# Mutating a minibinder against a Brevundimonas protein

The target is a bacterial transcriptional activator domain-containing protein from Brevundimonas sp.

Target sequence: DDALTLYRLGRLLARRGDHAEAAPLFSRSVAIEPWGENAWMKLALSLQALGDDAAALKACREVVRLQPENEEAKRLTLQLVLSTQRAPAAIRLSSGQPAGVAFSGGPTPDWMRIGPAAGAPLKPSARPHTPEARA

Starting binder: MSREEAKKVLSEVFSLAGKEPSEESIDKMVDLLLEGSEESFLKLVKIMASELEGINPKAKEILKEIAEKAKYGEEYSPRDQLNMIRYLFEKLK

Co-folded model of the target and the binder:
Amino acid sequence: DDALTLYRLGRLLARRGDHAEAAPLFSRSVAIEPWGENAWMKLALSLQALGDDAAALKACREVVRLQPENEEAKRLTLQLVLSTQRAPAAIRLSSGQPAGVAFSGGPTPDWMRIGPAAGAPLKPSARPHTPEARA
Amino acid sequence: MSREEAKKVLSEVFSLAGKEPSEESIDKMVDLLLEGSEESFLKLVKIMASELEGINPKAKEILKEIAEKAKYGEEYSPRDQLNMIRYLFEKLK
Repeated sequence: DDALTLYRLGRLLARRGDHAEAAPLFSRSVAIEPWGENAWMKLALSLQALGDDAAALKACREVVRLQPENEEAKRLTLQLVLSTQRAPAAIRLSSGQPAGVAFSGGPTPDWMRIGPAAGAPLKPSARPHTPEARA
Repeated sequence: MSREEAKKVLSEVFSLAGKEPSEESIDKMVDLLLEGSEESFLKLVKIMASELEGINPKAKEILKEIAEKAKYGEEYSPRDQLNMIRYLFEKLK
């Protein structure tokens, strides 16, 4: 497994709309190469598509940290900040989405933990729908 | 990636390490970065090592790591190399 291969496969899956499968691959890619600006950006976009705006914001901030001149990432960061601030308690209750599950007591997926404390997620291909792709 | 973006990032890296290199040195380093070859990148690393000799003792180890982790080929751009340099030099913070 190398960062480029993970990134390419994640991009193929994300193009198909398979963000739940793409995000763990992008996360593994940036764990190997934390300077991978493109992989961080794609991770942010896949997390946003999955509705996890808080995790998307964290990933997008990594892009801005690597390249403060990245205007796309700066605009996405602002969008995500506003989105996470605009979700008042009433909206969160009425949406039925358990916003606290990812942060307050539910299991945090290993791919959302960037760094050595999370260990190595070993089985990203638990679903058979992942296509074999060669870039 | 523009020359101006590369100059800005390299200047930030040197400022973090405690050195302000000359405009001529920055221009040469940008030229080597933008050439994109393994040979030019290793020359860039050697120039950075020379500029930072005696200034910051951790910089030599960081530059060794940069040289070891650099990857080359059409899938890797000067922007990728610069991002790696910036990221690894943040160890000085």

Every structure and effect on binding described here is a computed prediction, not a measurement.

## Mutant 1: Lys60→Ser

Q: What happens when Lys60, in the binder's fourth helix, is shortened to serine?

A: The modelled interface deteriorates sharply. Lys60 has no stable contact with the target, yet the mutant cannot be placed reliably, so contacts do not explain the loss. The starting design stays.

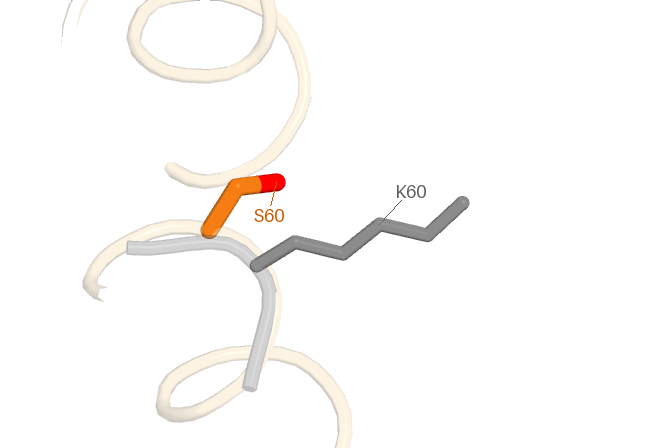
Lys60→Ser overlaid on the earlier pose, with the old side chain gray and the new one orange; target residues, blue in other close-ups, are too distant to appear. Here and below, any dashes link polar atoms that lie close in one sampled model; the discussion ignores those that don't recur across predictions.

## Mutant 2: Arg79→Tyr + Asn83→Tyr + Leu88→Ile

Q: How does the binder fare with two new tyrosines and an isoleucine in helix 5?

A: It underperforms the starting design in silico and is dropped. Binder Arg79 forms a salt bridge with target Glu37 and rests against Gln67, while binder Asn83 hydrogen-bonds to both. Binder Leu88 only grazes target Trp35. The mutant has no dependable pose. Bulky rings may fit this polar patch badly, but no single mutation can be blamed.

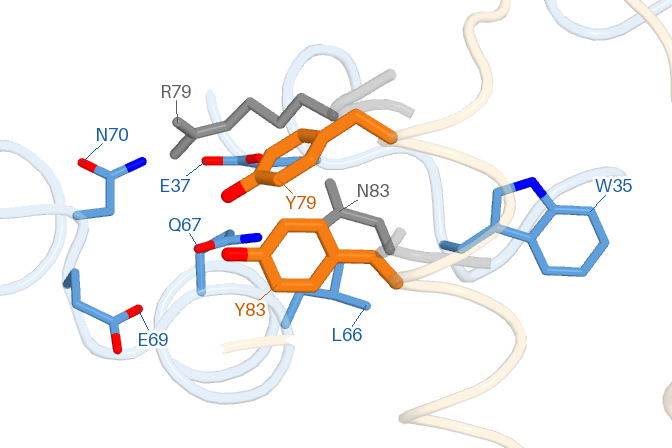
Arg79→Tyr + Asn83→Tyr overlaid on the earlier pose, near target Trp35, Glu37, Leu66 and Gln67.

## Mutant 3: Arg79→Glu

Q: What does reversing the charge at position 79 in binder helix 5 do?

A: It is expected to hurt badly, so arginine stays. The salt bridge to target Glu37 needs a positive partner, and glutamate would set one acid beside another. Repulsion is a plausible reason why no convincing binding arrangement emerges.

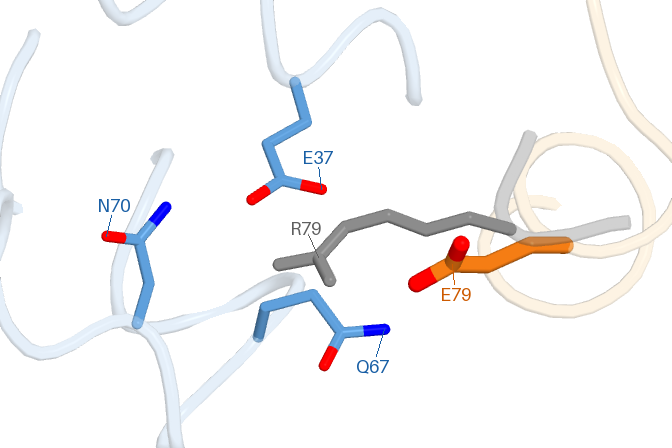
Arg79→Glu overlaid on the earlier pose, with target Glu37, Gln67 and Asn70.

## Mutant 4: Val9→Leu

Q: Leucine adds one carbon at position 9 in binder helix 1. What follows?

A: The mutant is a poorer predicted binder and is set aside. Val9 makes no consistent target contact, and the leucine version's placement is uncertain. The binder's own packing may be disturbed, but the contacts offer no explanation.

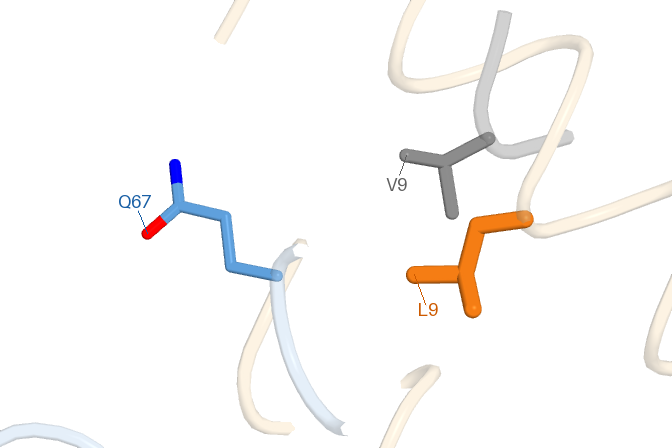
Val9→Leu, shown with target Gln67.

## Mutant 5: Tyr87→Ile

Q: How does branched isoleucine compare with aromatic Tyr87 in binder helix 5?

A: It underperforms in silico, and tyrosine is kept. Tyr87 lies against target Pro34, Trp35 and Leu66, whereas isoleucine reaches only the first two. The binder also shifts: its Asn83 gains a hydrogen bond to the target's Leu66 backbone, but its Arg86 approaches the similarly charged target Arg65. Reduced nonpolar coverage and repulsion may outweigh the new bond.

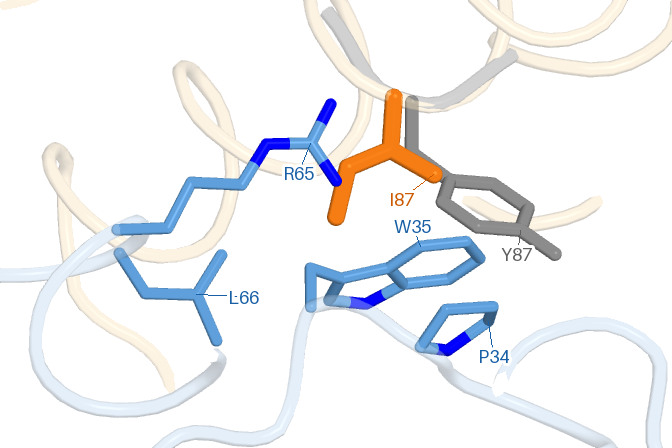
Tyr87→Ile with the old binder overlaid on the new pose, beside target Pro34, Trp35, Arg65 and Leu66.

## Mutant 6: Glu75→Gly

Q: What comes of removing the side chain at position 75, in the binder loop before helix 5?

A: The modelled interface improves, making this the best design so far. Glu75 leans on target Leu4 and Arg8 and forms a salt bridge with the latter, while glycine hardly reaches either. Lost contacts do not explain a gain. Perhaps, in this pose, glycine's backbone freedom is worth more to the loop than the salt bridge.

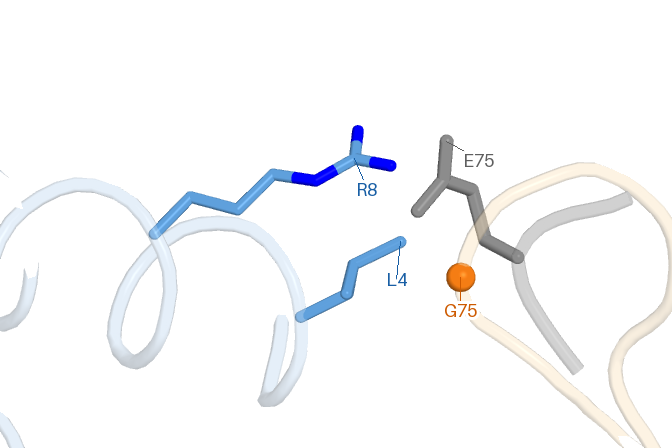
Glu75→Gly beside target Leu4 and Arg8.

## Mutant 7: Gly75→Ile

Q: What if that binder loop position takes isoleucine?

A: The result is a much poorer predicted binder, so glycine remains. Gly75 only brushes target Leu4 and Arg8. Isoleucine could in principle pack against the leucine, but the mutant finds no reliable pose. A side chain that branches next to the backbone may restrict the loop too much.

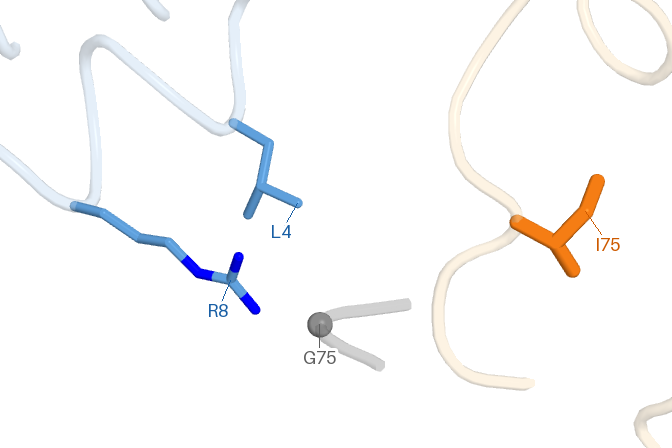
Gly75→Ile overlaid on the earlier pose, near target Leu4 and Arg8.

## Mutant 8: Lys69→Ser + Tyr76→Ile + Met84→Phe

Q: These mutations fall in binder helix 4, the following loop and helix 5. What is their joint effect?

A: They are expected to hurt greatly, and none is kept. Beforehand, binder Lys69 and Met84 both press against target Trp35, and binder Tyr76 meets target Leu4. Afterwards, the binder's position is unresolved. Reshaping these packing residues probably spoils the fit, though their effects cannot be separated.

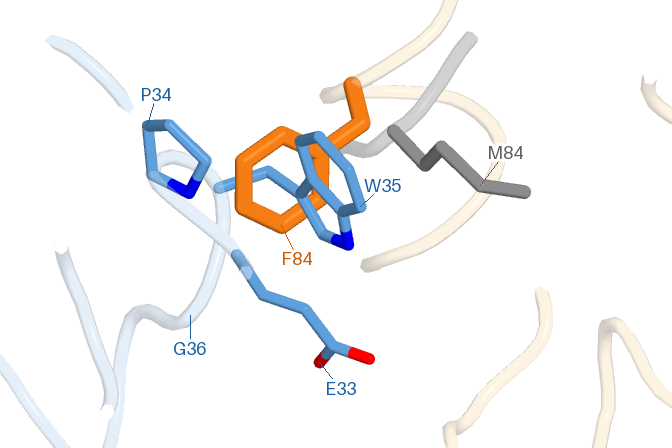
Met84→Phe overlaid on the earlier pose, with target Glu33, Pro34, Trp35 and Gly36.

## Mutant 9: Met84→Leu

Q: How does swapping methionine for leucine in binder helix 5 turn out?

A: The mutant outperforms the best design so far in silico and replaces it. Both side chains contact target Trp35, but the less flexible leucine may seat the indole ring more steadily. Elsewhere, binder Tyr76 gains a hydrogen bond to target Glu33, and binder Lys8 recovers the salt bridge to target Glu69 present in the starting design. Either may contribute.

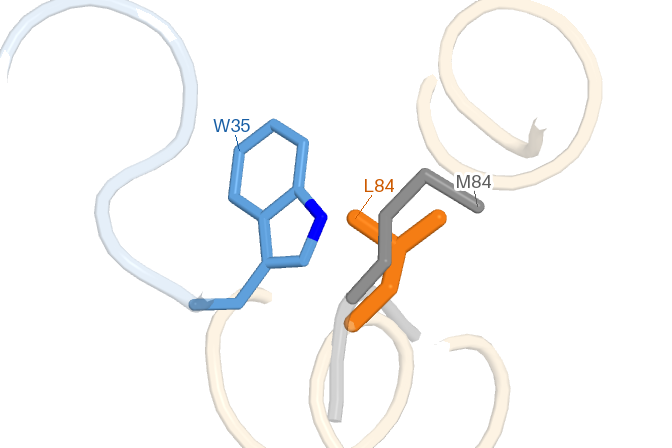
Met84→Leu against target Trp35.

## Mutant 10: Gly75→Glu

Q: With Leu84 in the binder, what does returning glutamate to its loop do?

A: The modelled interface deteriorates severely, and the mutant is discarded. Glu75 again touches target Leu4 and Arg8 and restores the salt bridge, but binder Tyr76 loses its hydrogen bond to target Glu33. In this setting, the loop may be unable to satisfy both interactions at once.

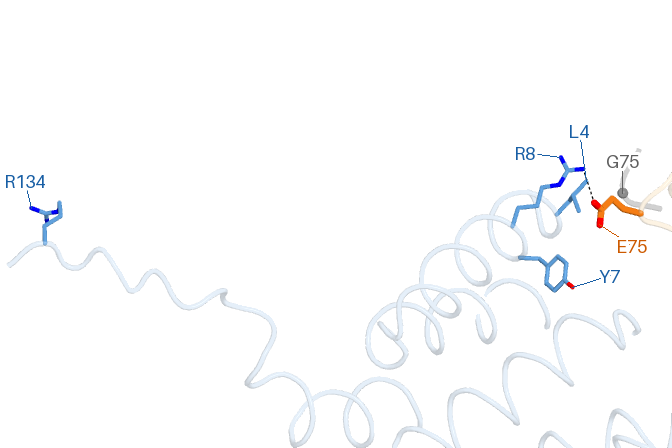
Gly75→Glu with target Leu4, Tyr7, Arg8 and Arg134.

## Mutant 11: Tyr87→Ala

Q: What is the effect of trimming Tyr87, in binder helix 5, to a methyl group?

A: Alanine underperforms by a wide margin in silico, so tyrosine stays. The ring covers target Pro34 and Trp35, and without it no trustworthy pose appears. Together with the isoleucine result, this suggests that the target's two rings favor a broad packing partner.

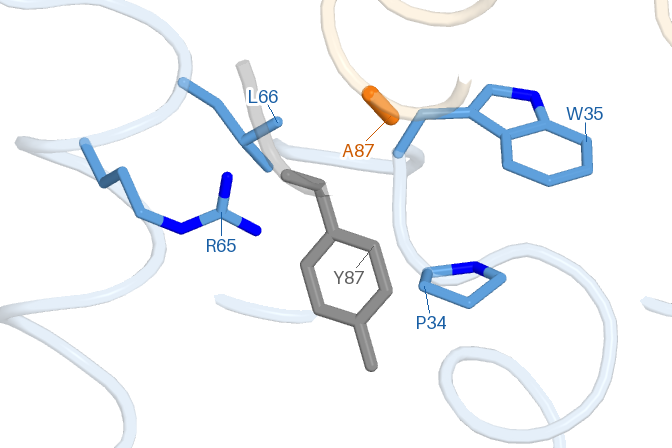
Tyr87→Ala near target Pro34, Trp35, Arg65 and Leu66.

## Mutant 12: Lys69→Arg + Leu84→Phe + Tyr87→Phe

Q: How does the binder respond to arginine in helix 4 and two phenylalanines in helix 5?

A: It becomes a far poorer predicted binder, and the set is rejected. Phe84 still meets target Trp35, and Phe87 still covers target Pro34 and Trp35. However, Arg69 only skims the tryptophan that Lys69 rested on, and binder Arg86 loses its packing with target Pro68. A looser fit is plausible, but the responsible mutation is unknown.

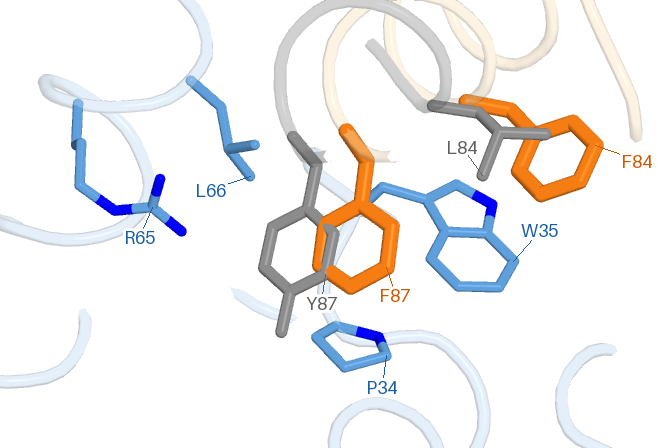
Leu84→Phe + Tyr87→Phe with target Pro34, Trp35, Arg65 and Leu66.

## Mutant 13: Leu84→Arg

Q: What happens with a positive side chain at position 84 in binder helix 5?

A: Arginine is expected to hurt a great deal, so leucine is retained. Leu84 sits against target Trp35, whereas the mutant has no well-defined placement. Although arginine can stack on tryptophan, burying its charge here probably costs too much.

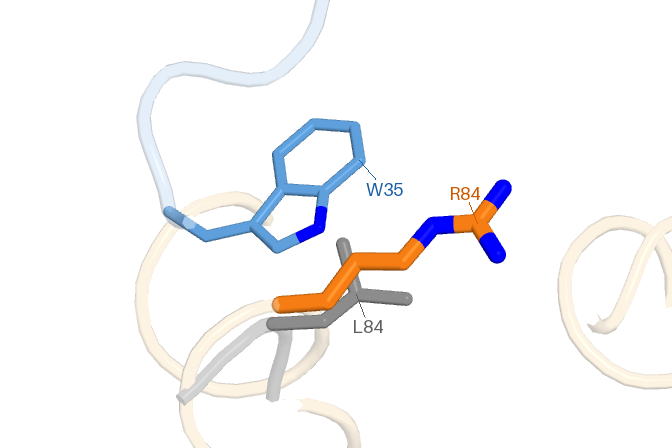
Leu84→Arg beside target Trp35.

## Mutant 14: Glu74→Gln + Asp80→Ser + Arg86→Ile

Q: What results from neutralizing one charge in the binder's loop and two in helix 5?

A: In silico the mutant underperforms heavily, and it is not carried forward. Binder Glu74 lightly touches target Leu4 and Arg8, as binder Asp80 does target Trp35. Binder Arg86 hydrogen-bonds to the target's Leu66 backbone and lies against Pro68. Isoleucine's side chain cannot make that bond, but with three mutations and no credible new pose, the cause remains open.

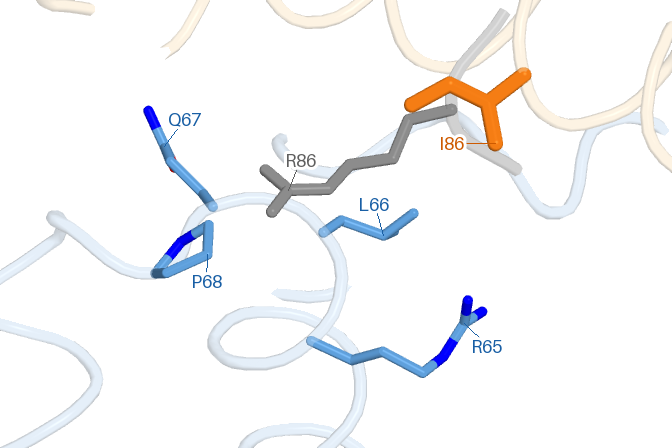
Arg86→Ile with target Arg65, Leu66, Gln67 and Pro68.

## Mutant 15: Gly75→Glu + Asp80→Thr + Leu88→Tyr

Q: How does glutamate in the binder's loop fare alongside threonine and tyrosine in helix 5?

A: The modelled interface improves greatly, and this becomes the best design so far. Three binder positions with little or no target contact now engage in a shifted pose. Glu75 nestles against target Leu4 and Tyr7, forms a salt bridge with Arg8 and makes a backbone hydrogen bond to Asn38. Binder Thr80 hydrogen-bonds to target Glu37, an acid that aspartate would tend to repel, and binder Tyr88 settles against target Trp35.

Binder Tyr76 also gains packing with target Glu33, and binder Ser77 a hydrogen bond to target Glu37. Binder Arg79 trades its salt bridge with that acid for packing. Binder Lys8 and Arg86 lose their bonds to target Glu69 and Leu66, respectively. Since Gly75→Glu alone is expected to hurt this same parent, the gain appears to need one or both accompanying mutations.

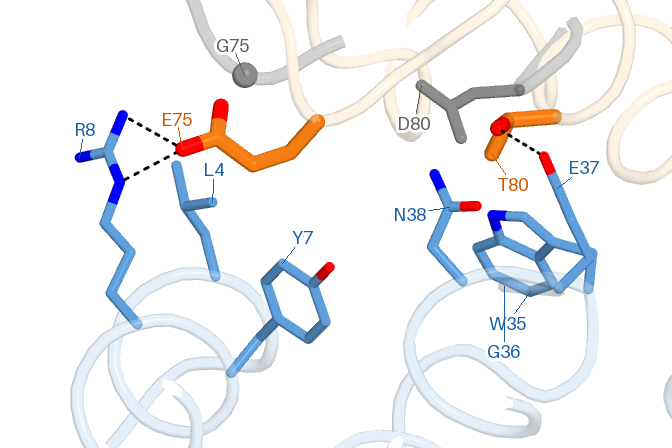
Gly75→Glu + Asp80→Thr among target Leu4, Tyr7, Arg8, Trp35, Glu37 and Asn38.

## Mutant 16: Lys71→Arg

Q: What does exchanging one positive residue for another at binder loop position 71 do?

A: Predicted binding is essentially unchanged, and lysine stays. Lys71 forms a salt bridge with target Glu33, which arginine scarcely contacts. That bridge therefore seems to contribute little.

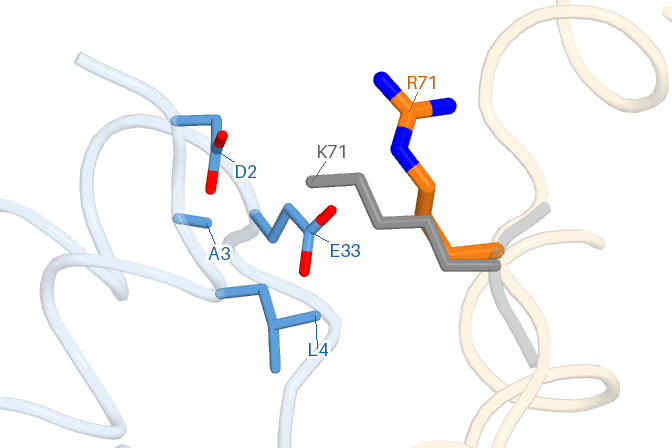
Lys71→Arg near target Asp2, Ala3, Leu4 and Glu33.

## The resulting design: Asp80→Thr + Met84→Leu + Leu88→Tyr

Mutant 15 is the best overall, a far better predicted binder than the start, with a confidently modelled interface. Position 75 is back to its original glutamate.

Final binder: MSREEAKKVLSEVFSLAGKEPSEESIDKMVDLLLEGSEESFLKLVKIMASELEGINPKAKEILKEIAEKAKYGEEYSPRTQLNLIRYYFEKLK

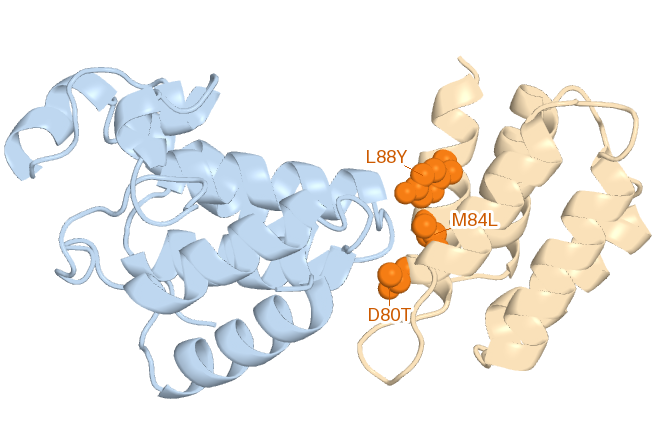
The final complex, with the target pale blue, the binder pale orange and side chains that differ from the start as orange spheres.

## What this target wants from a binder

The predictions favor surrounding target Trp35 with nonpolar surface, supplied by binder Lys69, Leu84, Tyr87 and Tyr88. Leucine does best among the residues tried at 84, and position 87 favors a broad ring that also covers target Pro34.

Target Glu37 is best served by hydrogen-bond donors, here binder Ser77, Thr80 and Asn83, with positive Arg79 nearby, which ends up paired with target Glu69. Support for binder Thr80 and Tyr88 comes only from a combined mutant. In the binder's loop, Glu75 and Tyr76 engage target Leu4, Tyr7, Arg8 and Glu33, although glycine is preferred at 75 without the mutations at 80 and 88.

The predictions disfavor an acid at binder position 79, arginine at 84, smaller aliphatic residues at 87 and isoleucine at 75. They also favor keeping binder Val9 and Lys60, despite their lack of stable target contacts, and judging each salt bridge by what happens to the interface around it.